Biochemist: The target is the allosteric (dimerisation) domain-containing protein of 2-isopropylmalate synthase LeuA, from a Tissierellia bacterium.

Target sequence: MSIDTVKRDYESMERDIERLDSIMSCKFVVDGDEVKEIHIVSNGTRPPKQISRDVQSVLIATYESYIDHKIISIAELPGGELSKRTSRLKIERISYEERGKKTSVEVALADESKIYESSTTGINTNRNVERMLVKTVLENVEKSLGIQDRFILEEVKTVDLSSSNGVVIVVLVYITEEQEKRLCGSSLIEGDYRRAVVKATLDALNRIIIR

Starting nanobody, numbered sequentially: EVQLQASGGGLVQAGGSLRLSCAASGRSLSFDPMAWFRQAPGKEREFVTAIWGPRNYTSYTDSVKGRFTISRDNAKNTVYLEMNSLKPEDTAVYYCATNVTYRDLSYDDPSAYDYWGQGTQVTVSS

Computed backbone of the complex, before any changes:
Amino acid sequence: MSIDTVKRDYESMERDIERLDSIMSCKFVVDGDEVKEIHIVSNGTRPPKQISRDVQSVLIATYESYIDHKIISIAELPGGELSKRTSRLKIERISYEERGKKTSVEVALADESKIYESSTTGINTNRNVERMLVKTVLENVEKSLGIQDRFILEEVKTVDLSSSNGVVIVVLVYITEEQEKRLCGSSLIEGDYRRAVVKATLDALNRIIIR
Amino acid sequence: EVQLQASGGGLVQAGGSLRLSCAASGRSLSFDPMAWFRQAPGKEREFVTAIWGPRNYTSYTDSVKGRFTISRDNAKNTVYLEMNSLKPEDTAVYYCATNVTYRDLSYDDPSAYDYWGQGTQVTVSS
């Protein structure tokens, strides 16, 4: 029997753990003075092994509590609630470079404080370059939201309105735990086709990613 | 690295026709916008026409609509400007340009274009 045993404040430990990146919730299962299990729900953006190490580190550093990694159970809930943006992303730069059968597409998107940049390399066909433009925008947007693989490109299509005018239409699928939601965006083609593809993609996304 | 070579200029009487060419090297023109600008003596460089996208959408400044036609031959990596019913006011050095890196600038703004040809002189006598 320990003479100077101090009850631990497990609610404080849970709150501190919940502040760690990618952790949605933390719950201690306690029997008397012994922690039996630690249940963690993760949003799936970090490997469970890294989450486990961070949990152990917080408990040691702040509470001098040493726990066995075996009592940490991590459940991943991919597609948790979006942490939506307060402002729209704007096009900073679009470029691509051809090298024979390959091309590299770069897109820079910005808000008032940050620039998000991504690039994609692939086979140089008109259809594939269009799809790479969309996928590069999705990567940038997902970086800005702290998510991955939640938006999937379904289709990019151009519709002629006249010999001098057209519209790009982009259809995306937003994946949640409960269902798949289709999003549609469009942009007039005014002086730059690459711009129109990126604008149509942002148009589709903005309905779901902006508060 | 992109290089553009404009050619096909010359002296022509009013009402005549010319065909300008802009050959590109170092890069395919598939998605890049291509534009023609012109500069008359003592004046600023002004927008004439542009072609963009894989479906070759076009825009023309009002003073050349119906007289000038821009087209693109992707196999030759070349853009053409067919100029008909030429007027003395069309006298200028004609430049082709391309926009390899899109920035948020209008297609009729010379600053939107990062590569320029040396230009070809068109002179229309009355």

Structural biologist: Every structure and outcome here is a model's prediction, and none is a binding measurement.

Biochemist: What does the first trial, F31W, do?

Structural biologist: In the binder's CDR1, Phe31 sits against the target's Tyr96, Asn126, Val129, Glu130, Tyr193 and Arg194. The mutation is predicted to be harmless but no help, so Phe31 stays. Tryptophan keeps those neighbours and adds a hydrogen bond to Asn126, suggesting room for a larger ring.

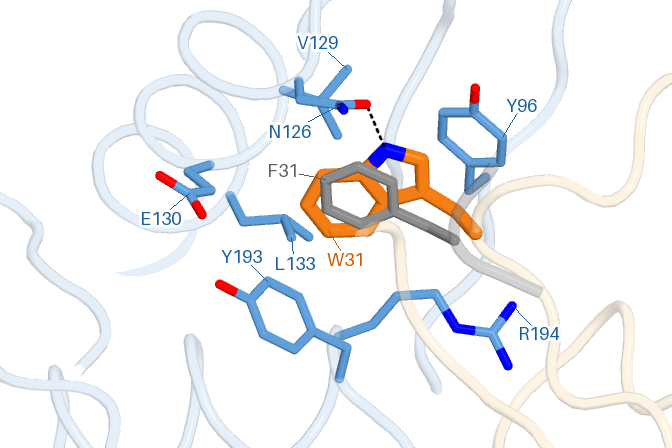
F31W near the target's Tyr96, Asn126 and Tyr193, with the old side chain gray, the new one orange and target residues blue. The close-ups each come from a single predicted structure, whose polar contacts are dashed; the text follows the consensus of the predictions, so the two can differ.

Biochemist: And Y102K, in CDR3?

Structural biologist: Tyr102 contacts the target's Ile91, Ile94, Asp192 and Arg195, hydrogen bonding to Arg195 and, backbone to backbone, to Ile94. Lysine is predicted to destabilize the complex severely. No reliable binding arrangement emerges, probably because a flexible cation replaces the ring poorly, especially beside an arginine.

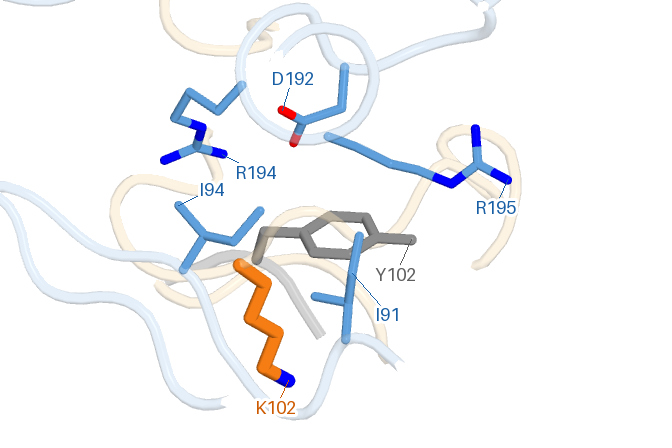
Y102K overlaid on the earlier pose, near the target's Ile91, Ile94 and Arg195.

Biochemist: What about W52Y with N99Q?

Structural biologist: Trp52, in CDR2, lies along the target's Glu190, Gly191 and Asp192, while CDR3's Asn99 bonds through its backbone to the target's Arg194. The pair is predicted to improve binding, giving a new best design so far. Tyr52 meets Ile189 and Gly191, Gln99 keeps the backbone bond, and the binder's Phe31 loses the target's Glu130. The smaller ring may fit this loop better, but neither mutation can be credited separately.

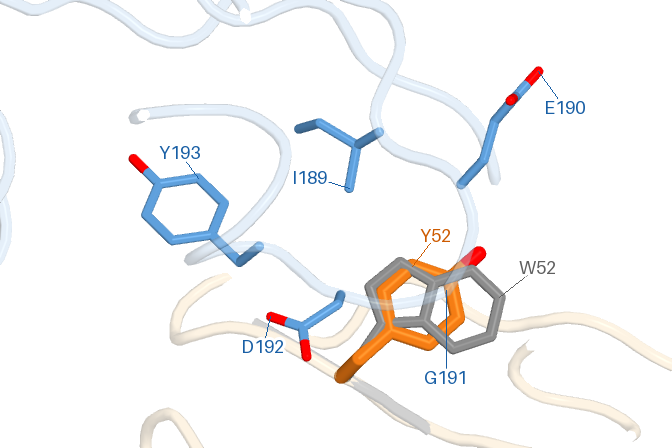
W52Y beside the target's Ile189 through Tyr193.

Biochemist: Building on that, G53N and T101G?

Structural biologist: The binder's Gly53 only grazes the target's Tyr193, and its Thr101 rests on the target's Arg93 and Ser95. By the model, this variant is far less likely to bind and is dropped. Its placement is uncertain. Asparagine might crowd CDR2, or glycine might loosen CDR3 and sacrifice contact with the target's strand.

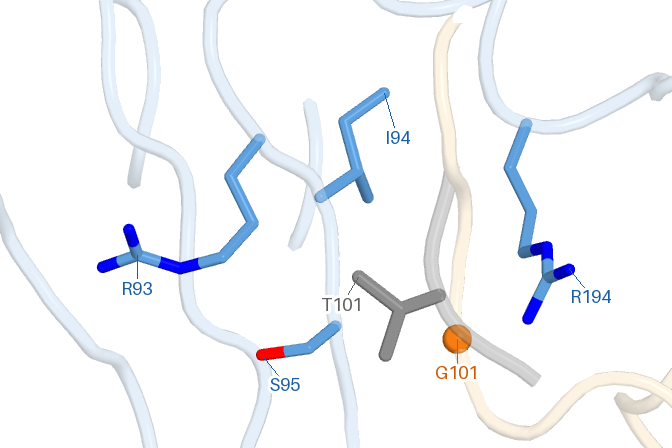
T101G near the target's Arg93, Ile94 and Ser95.

Biochemist: How do F31L and Y107F fare?

Structural biologist: Phe31 spans the target's Tyr96, Asn126, Val129, Tyr193 and Arg194, and CDR3's Tyr107 lies on the target's Glu190 and Gly191. Together they are predicted to impair binding, so neither is kept. Phe107 retains both contacts, whereas Leu31 reaches only Asn126 and Val129. An underfilled site around Leu31 is plausible, though the pairing leaves that unproven.

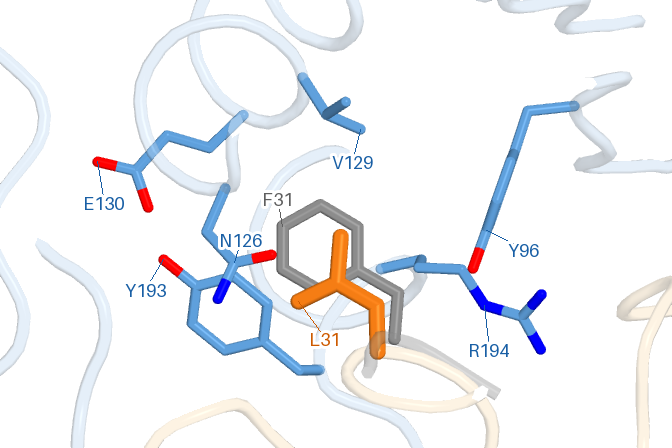
F31L among the target's Tyr96, Asn126, Val129 and Tyr193.

Biochemist: Take R55S with T101A.

Structural biologist: CDR2's Arg55 touches the target's Thr158 and forms a salt bridge with Asp160; the binder's Thr101 meets the target's Arg93 and Ser95. The combination is predicted to be very harmful and is discarded. The model cannot place it reliably. Serine cannot make the salt bridge and alanine offers less surface, so either could matter.

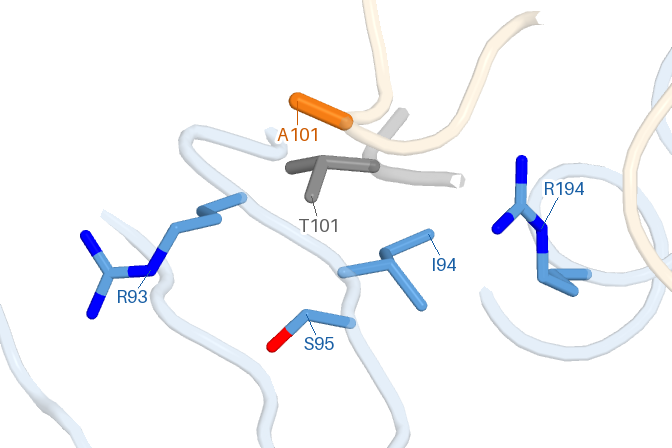
T101A beside the target's Arg93 and Ser95.

Biochemist: And R55I with Y102K?

Structural biologist: These replace the arginine paired with the target's Asp160 and the tyrosine lying between its Ile91, Ile94, Asp192 and Arg195. Binding is predicted to be badly impaired, and both are left behind. Again no dependable pose appears. Y102K alone had a similar effect, so this says little about isoleucine.

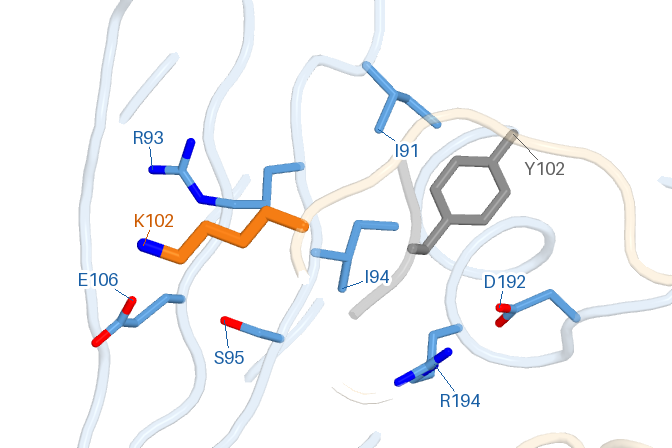
Y102K superimposed on the earlier pose, near the target's Ile91, Ile94 and Asp192.

Biochemist: What happens with Y107P?

Structural biologist: Tyr107 covers the target's Glu190 and Gly191. Proline is predicted to be harmless, without displacing the best design so far. It makes no lasting target contact, while the binder's Tyr52 and Thr58 gain hydrogen bonds to the backbone of the target's Ser164 and Ser163, respectively. Those may compensate, or the ring may contribute little.

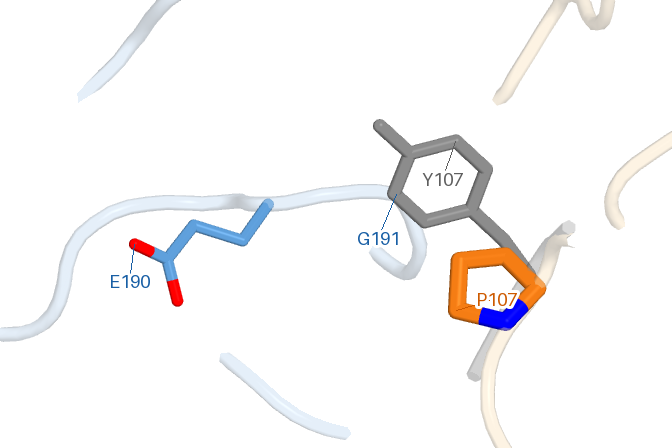
Y107P near the target's Glu190 and Gly191.

Biochemist: What does F31W do alongside Tyr52 and Gln99?

Structural biologist: Here Phe31 touches the target's Tyr96, Asn126, Val129, Tyr193 and Arg194. Tryptophan is predicted to stabilize the complex and joins the best design so far. It holds those contacts, hydrogen bonds to Asn126 and recovers Glu130. Phenylalanine already reached Glu130 in the starting design, which may explain why the same mutation brought no gain there.

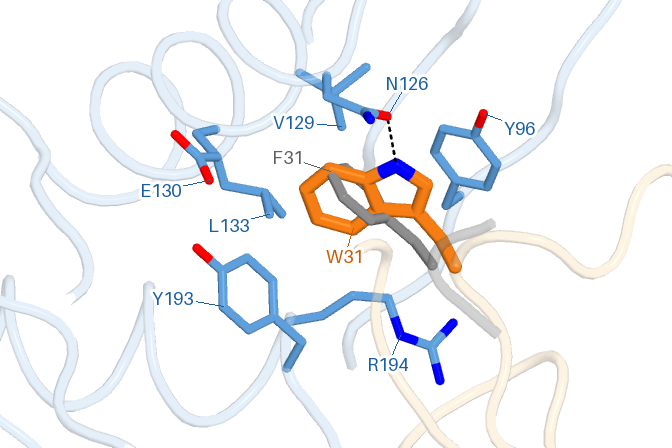
F31W among the target's Tyr96, Asn126, Glu130 and Tyr193.

Biochemist: With Trp31 in place, what about V100T and Y107P?

Structural biologist: CDR3's Val100 bonds through its backbone to the target's Arg194, and Tyr107 still lies on the target's Glu190 and Gly191. This variant is less likely to bind, by the model, and is set aside. Thr100 preserves the bond, while Pro107 touches only Gly191. Since proline was tolerated earlier, the cost may depend on the combination or the changed background.

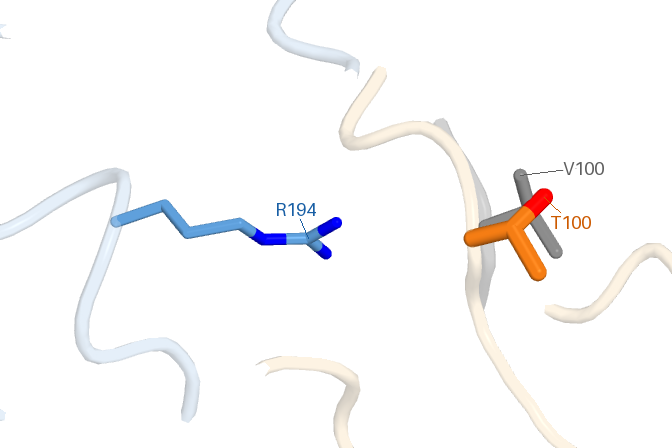
V100T beside the target's Arg194.

Biochemist: And Q99T with Y102S?

Structural biologist: Gln99 makes a backbone bond to the target's Arg194, and Tyr102 contacts the target's Ile91, Ile94, Asp192 and Arg195. These mutations are predicted to destabilize the complex greatly, so neither stays. Thr99 merely brushes Arg194. Ser102 keeps the backbone pairing with Ile94 and hydrogen bonds to Asp192, but loses Ile91 and Arg195. Losing the ring probably hurts, although Q99T may contribute.

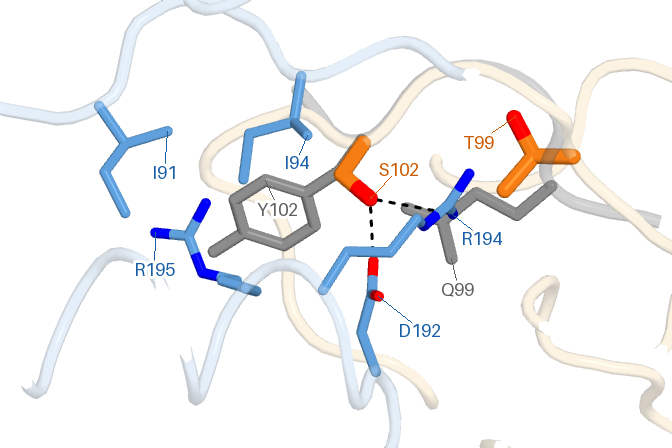
Y102S and Q99T near the target's Ile94, Asp192, Arg194 and Arg195.

Biochemist: What does Y57W do in CDR2?

Structural biologist: Tyr57 hydrogen bonds to the target's Asp160 and leans against Asn165, Ile189 and Tyr193. Predicted binding is essentially unchanged, so tyrosine remains. Tryptophan gives up the bond and Asn165, but keeps Ile189 and Tyr193 and reaches Thr158. Its broad ring may make up the difference.

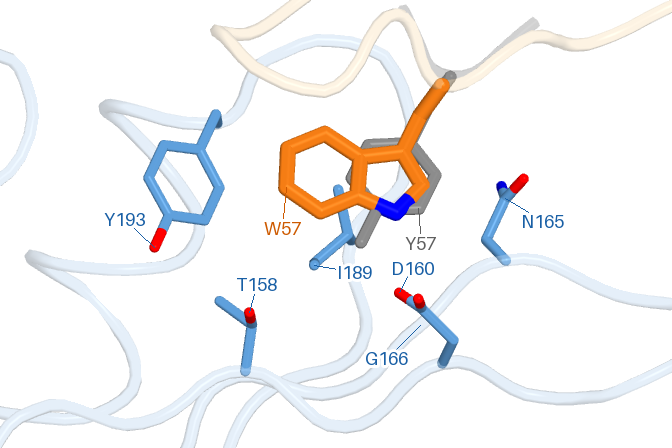
Y57W near the target's Thr158, Asp160, Ile189 and Tyr193.

Biochemist: How about R27N?

Structural biologist: CDR1's Arg27 hydrogen bonds to the backbone of the target's Tyr96. Asparagine is predicted to be harmful and is not adopted. It only skims the target's Glu97 and Glu98. It is probably too short for that bond, and it removes a positive charge near two acidic residues.

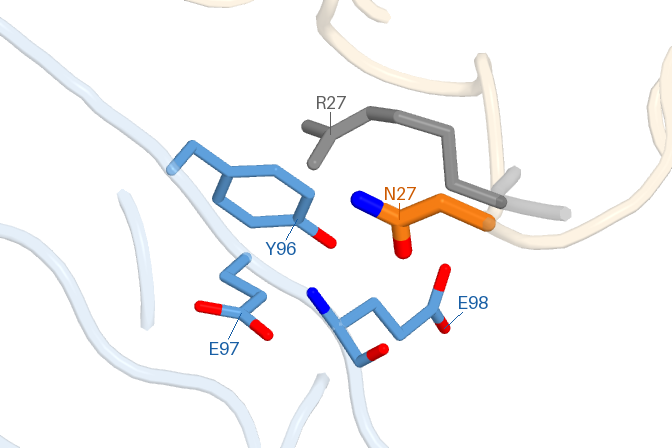
R27N beside the target's Tyr96, Glu97 and Glu98.

Biochemist: And Y57L?

Structural biologist: This replaces the tyrosine that bonds to the target's Asp160 and contacts Asn165, Ile189 and Tyr193. Leucine is predicted to impair binding sharply, so Tyr57 stays. Asn165 and Ile189 remain in contact, but the Asp160 bond and Tyr193 are lost. Tryptophan also lacked that bond at no evident cost, suggesting that a large aromatic surface matters more.

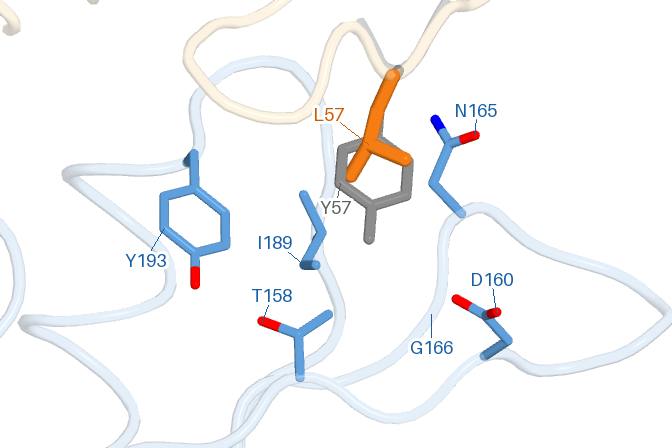
Y57L near the target's Asp160, Asn165, Ile189 and Tyr193.

Biochemist: What does V100T do alone?

Structural biologist: Val100's contact is its backbone bond to the target's Arg194. The mutation is predicted to be neutral and is not carried forward. Threonine keeps the bond, presumably because a similarly shaped side chain leaves the backbone undisturbed. So V100T alone does not explain the loss predicted with Y107P.

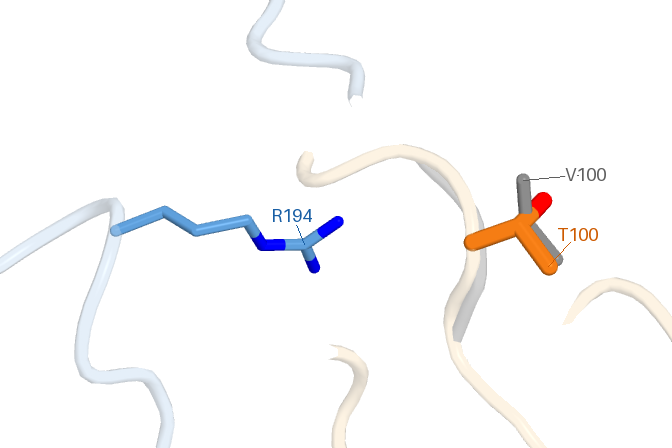
V100T next to the target's Arg194.

Biochemist: What about S59N with Y107W?

Structural biologist: The binder's Ser59 has only a glancing contact with the target's Asn165, and Tyr107 rests on the target's Glu190 and Gly191. The model makes this variant less likely to bind, and it is dropped. Asn59 grazes Ser164 and Gly191, while Trp107 keeps only Gly191. These small shifts do not clearly explain the decline.

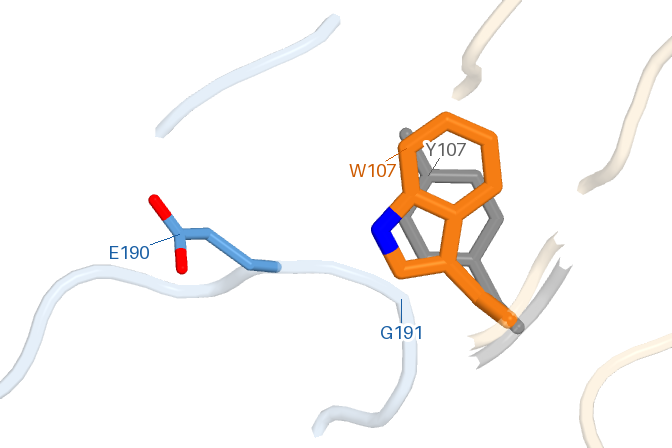
Y107W beside the target's Glu190 and Gly191.

Biochemist: And P33L with Y107F?

Structural biologist: CDR1's Pro33 sits against the target's Asp192, and Tyr107 against its Glu190 and Gly191. The pair is predicted to be severely harmful and is not kept. No trustworthy complex emerges. Phe107 held its contacts in an earlier variant, so I suspect that leucine crowds Asp192 or reshapes CDR1, but neither mutation appears alone.

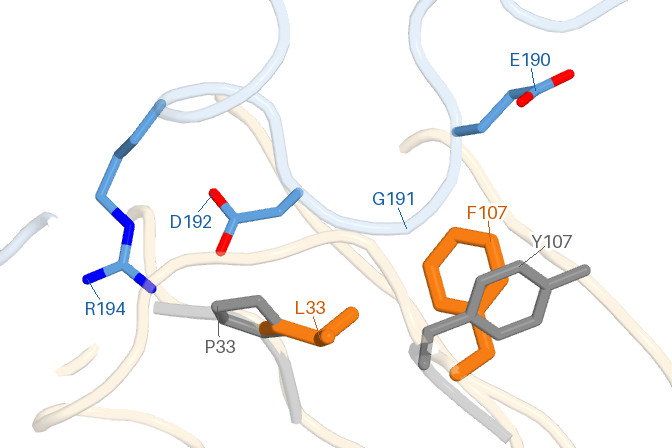
Y107F and P33L overlaid on the earlier pose, near the target's Glu190, Gly191 and Asp192.

Biochemist: Which design comes out best overall?

Structural biologist: The one carrying F31W, W52Y and N99Q. By the model, it is far more likely to bind than the starting nanobody, and its interface is predicted with confidence.

Final sequence: EVQLQASGGGLVQAGGSLRLSCAASGRSLSWDPMAWFRQAPGKEREFVTAIYGPRNYTSYTDSVKGRFTISRDNAKNTVYLEMNSLKPEDTAVYYCATQVTYRDLSYDDPSAYDYWGQGTQVTVSS

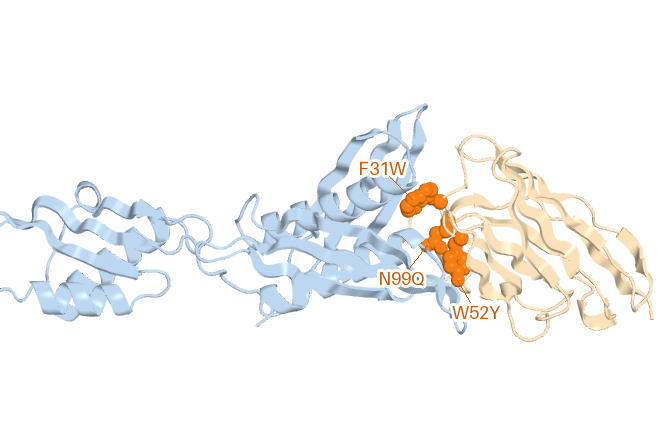
The final complex, with the target pale blue, the binder pale orange and side chains that differ from the start as orange spheres.

Biochemist: What does this target want from a binder?

Structural biologist: The predictions favor aromatic side chains on and around the target's stretch from Ile189 to Arg195. In the binder, that means tryptophan at 31, reaching Asn126 and Tyr193; tyrosine at 52, along the loop, a preference seen only together with Gln99; tyrosine or tryptophan at 57, against Ile189 and Tyr193; and tyrosine at 102, between Ile91, Ile94 and Arg195.

Polar contacts surround these rings. The binder's Arg27 reaches the backbone of the target's Tyr96, and its Asp32 and Arg55 form salt bridges with the target's Arg194 and Asp160, respectively. The backbone at binder positions 99 and 100 also holds Arg194, with valine or threonine acceptable at 100.

The clearest things to avoid, by the model, are lysine at 102, leucine at 57 and asparagine at 27. Keeping Pro33, Gly53, Arg55 and Thr101 looks prudent, though they change only in paired mutations. Position 107 tolerates proline in one background, but no replacement there is predicted to improve on tyrosine.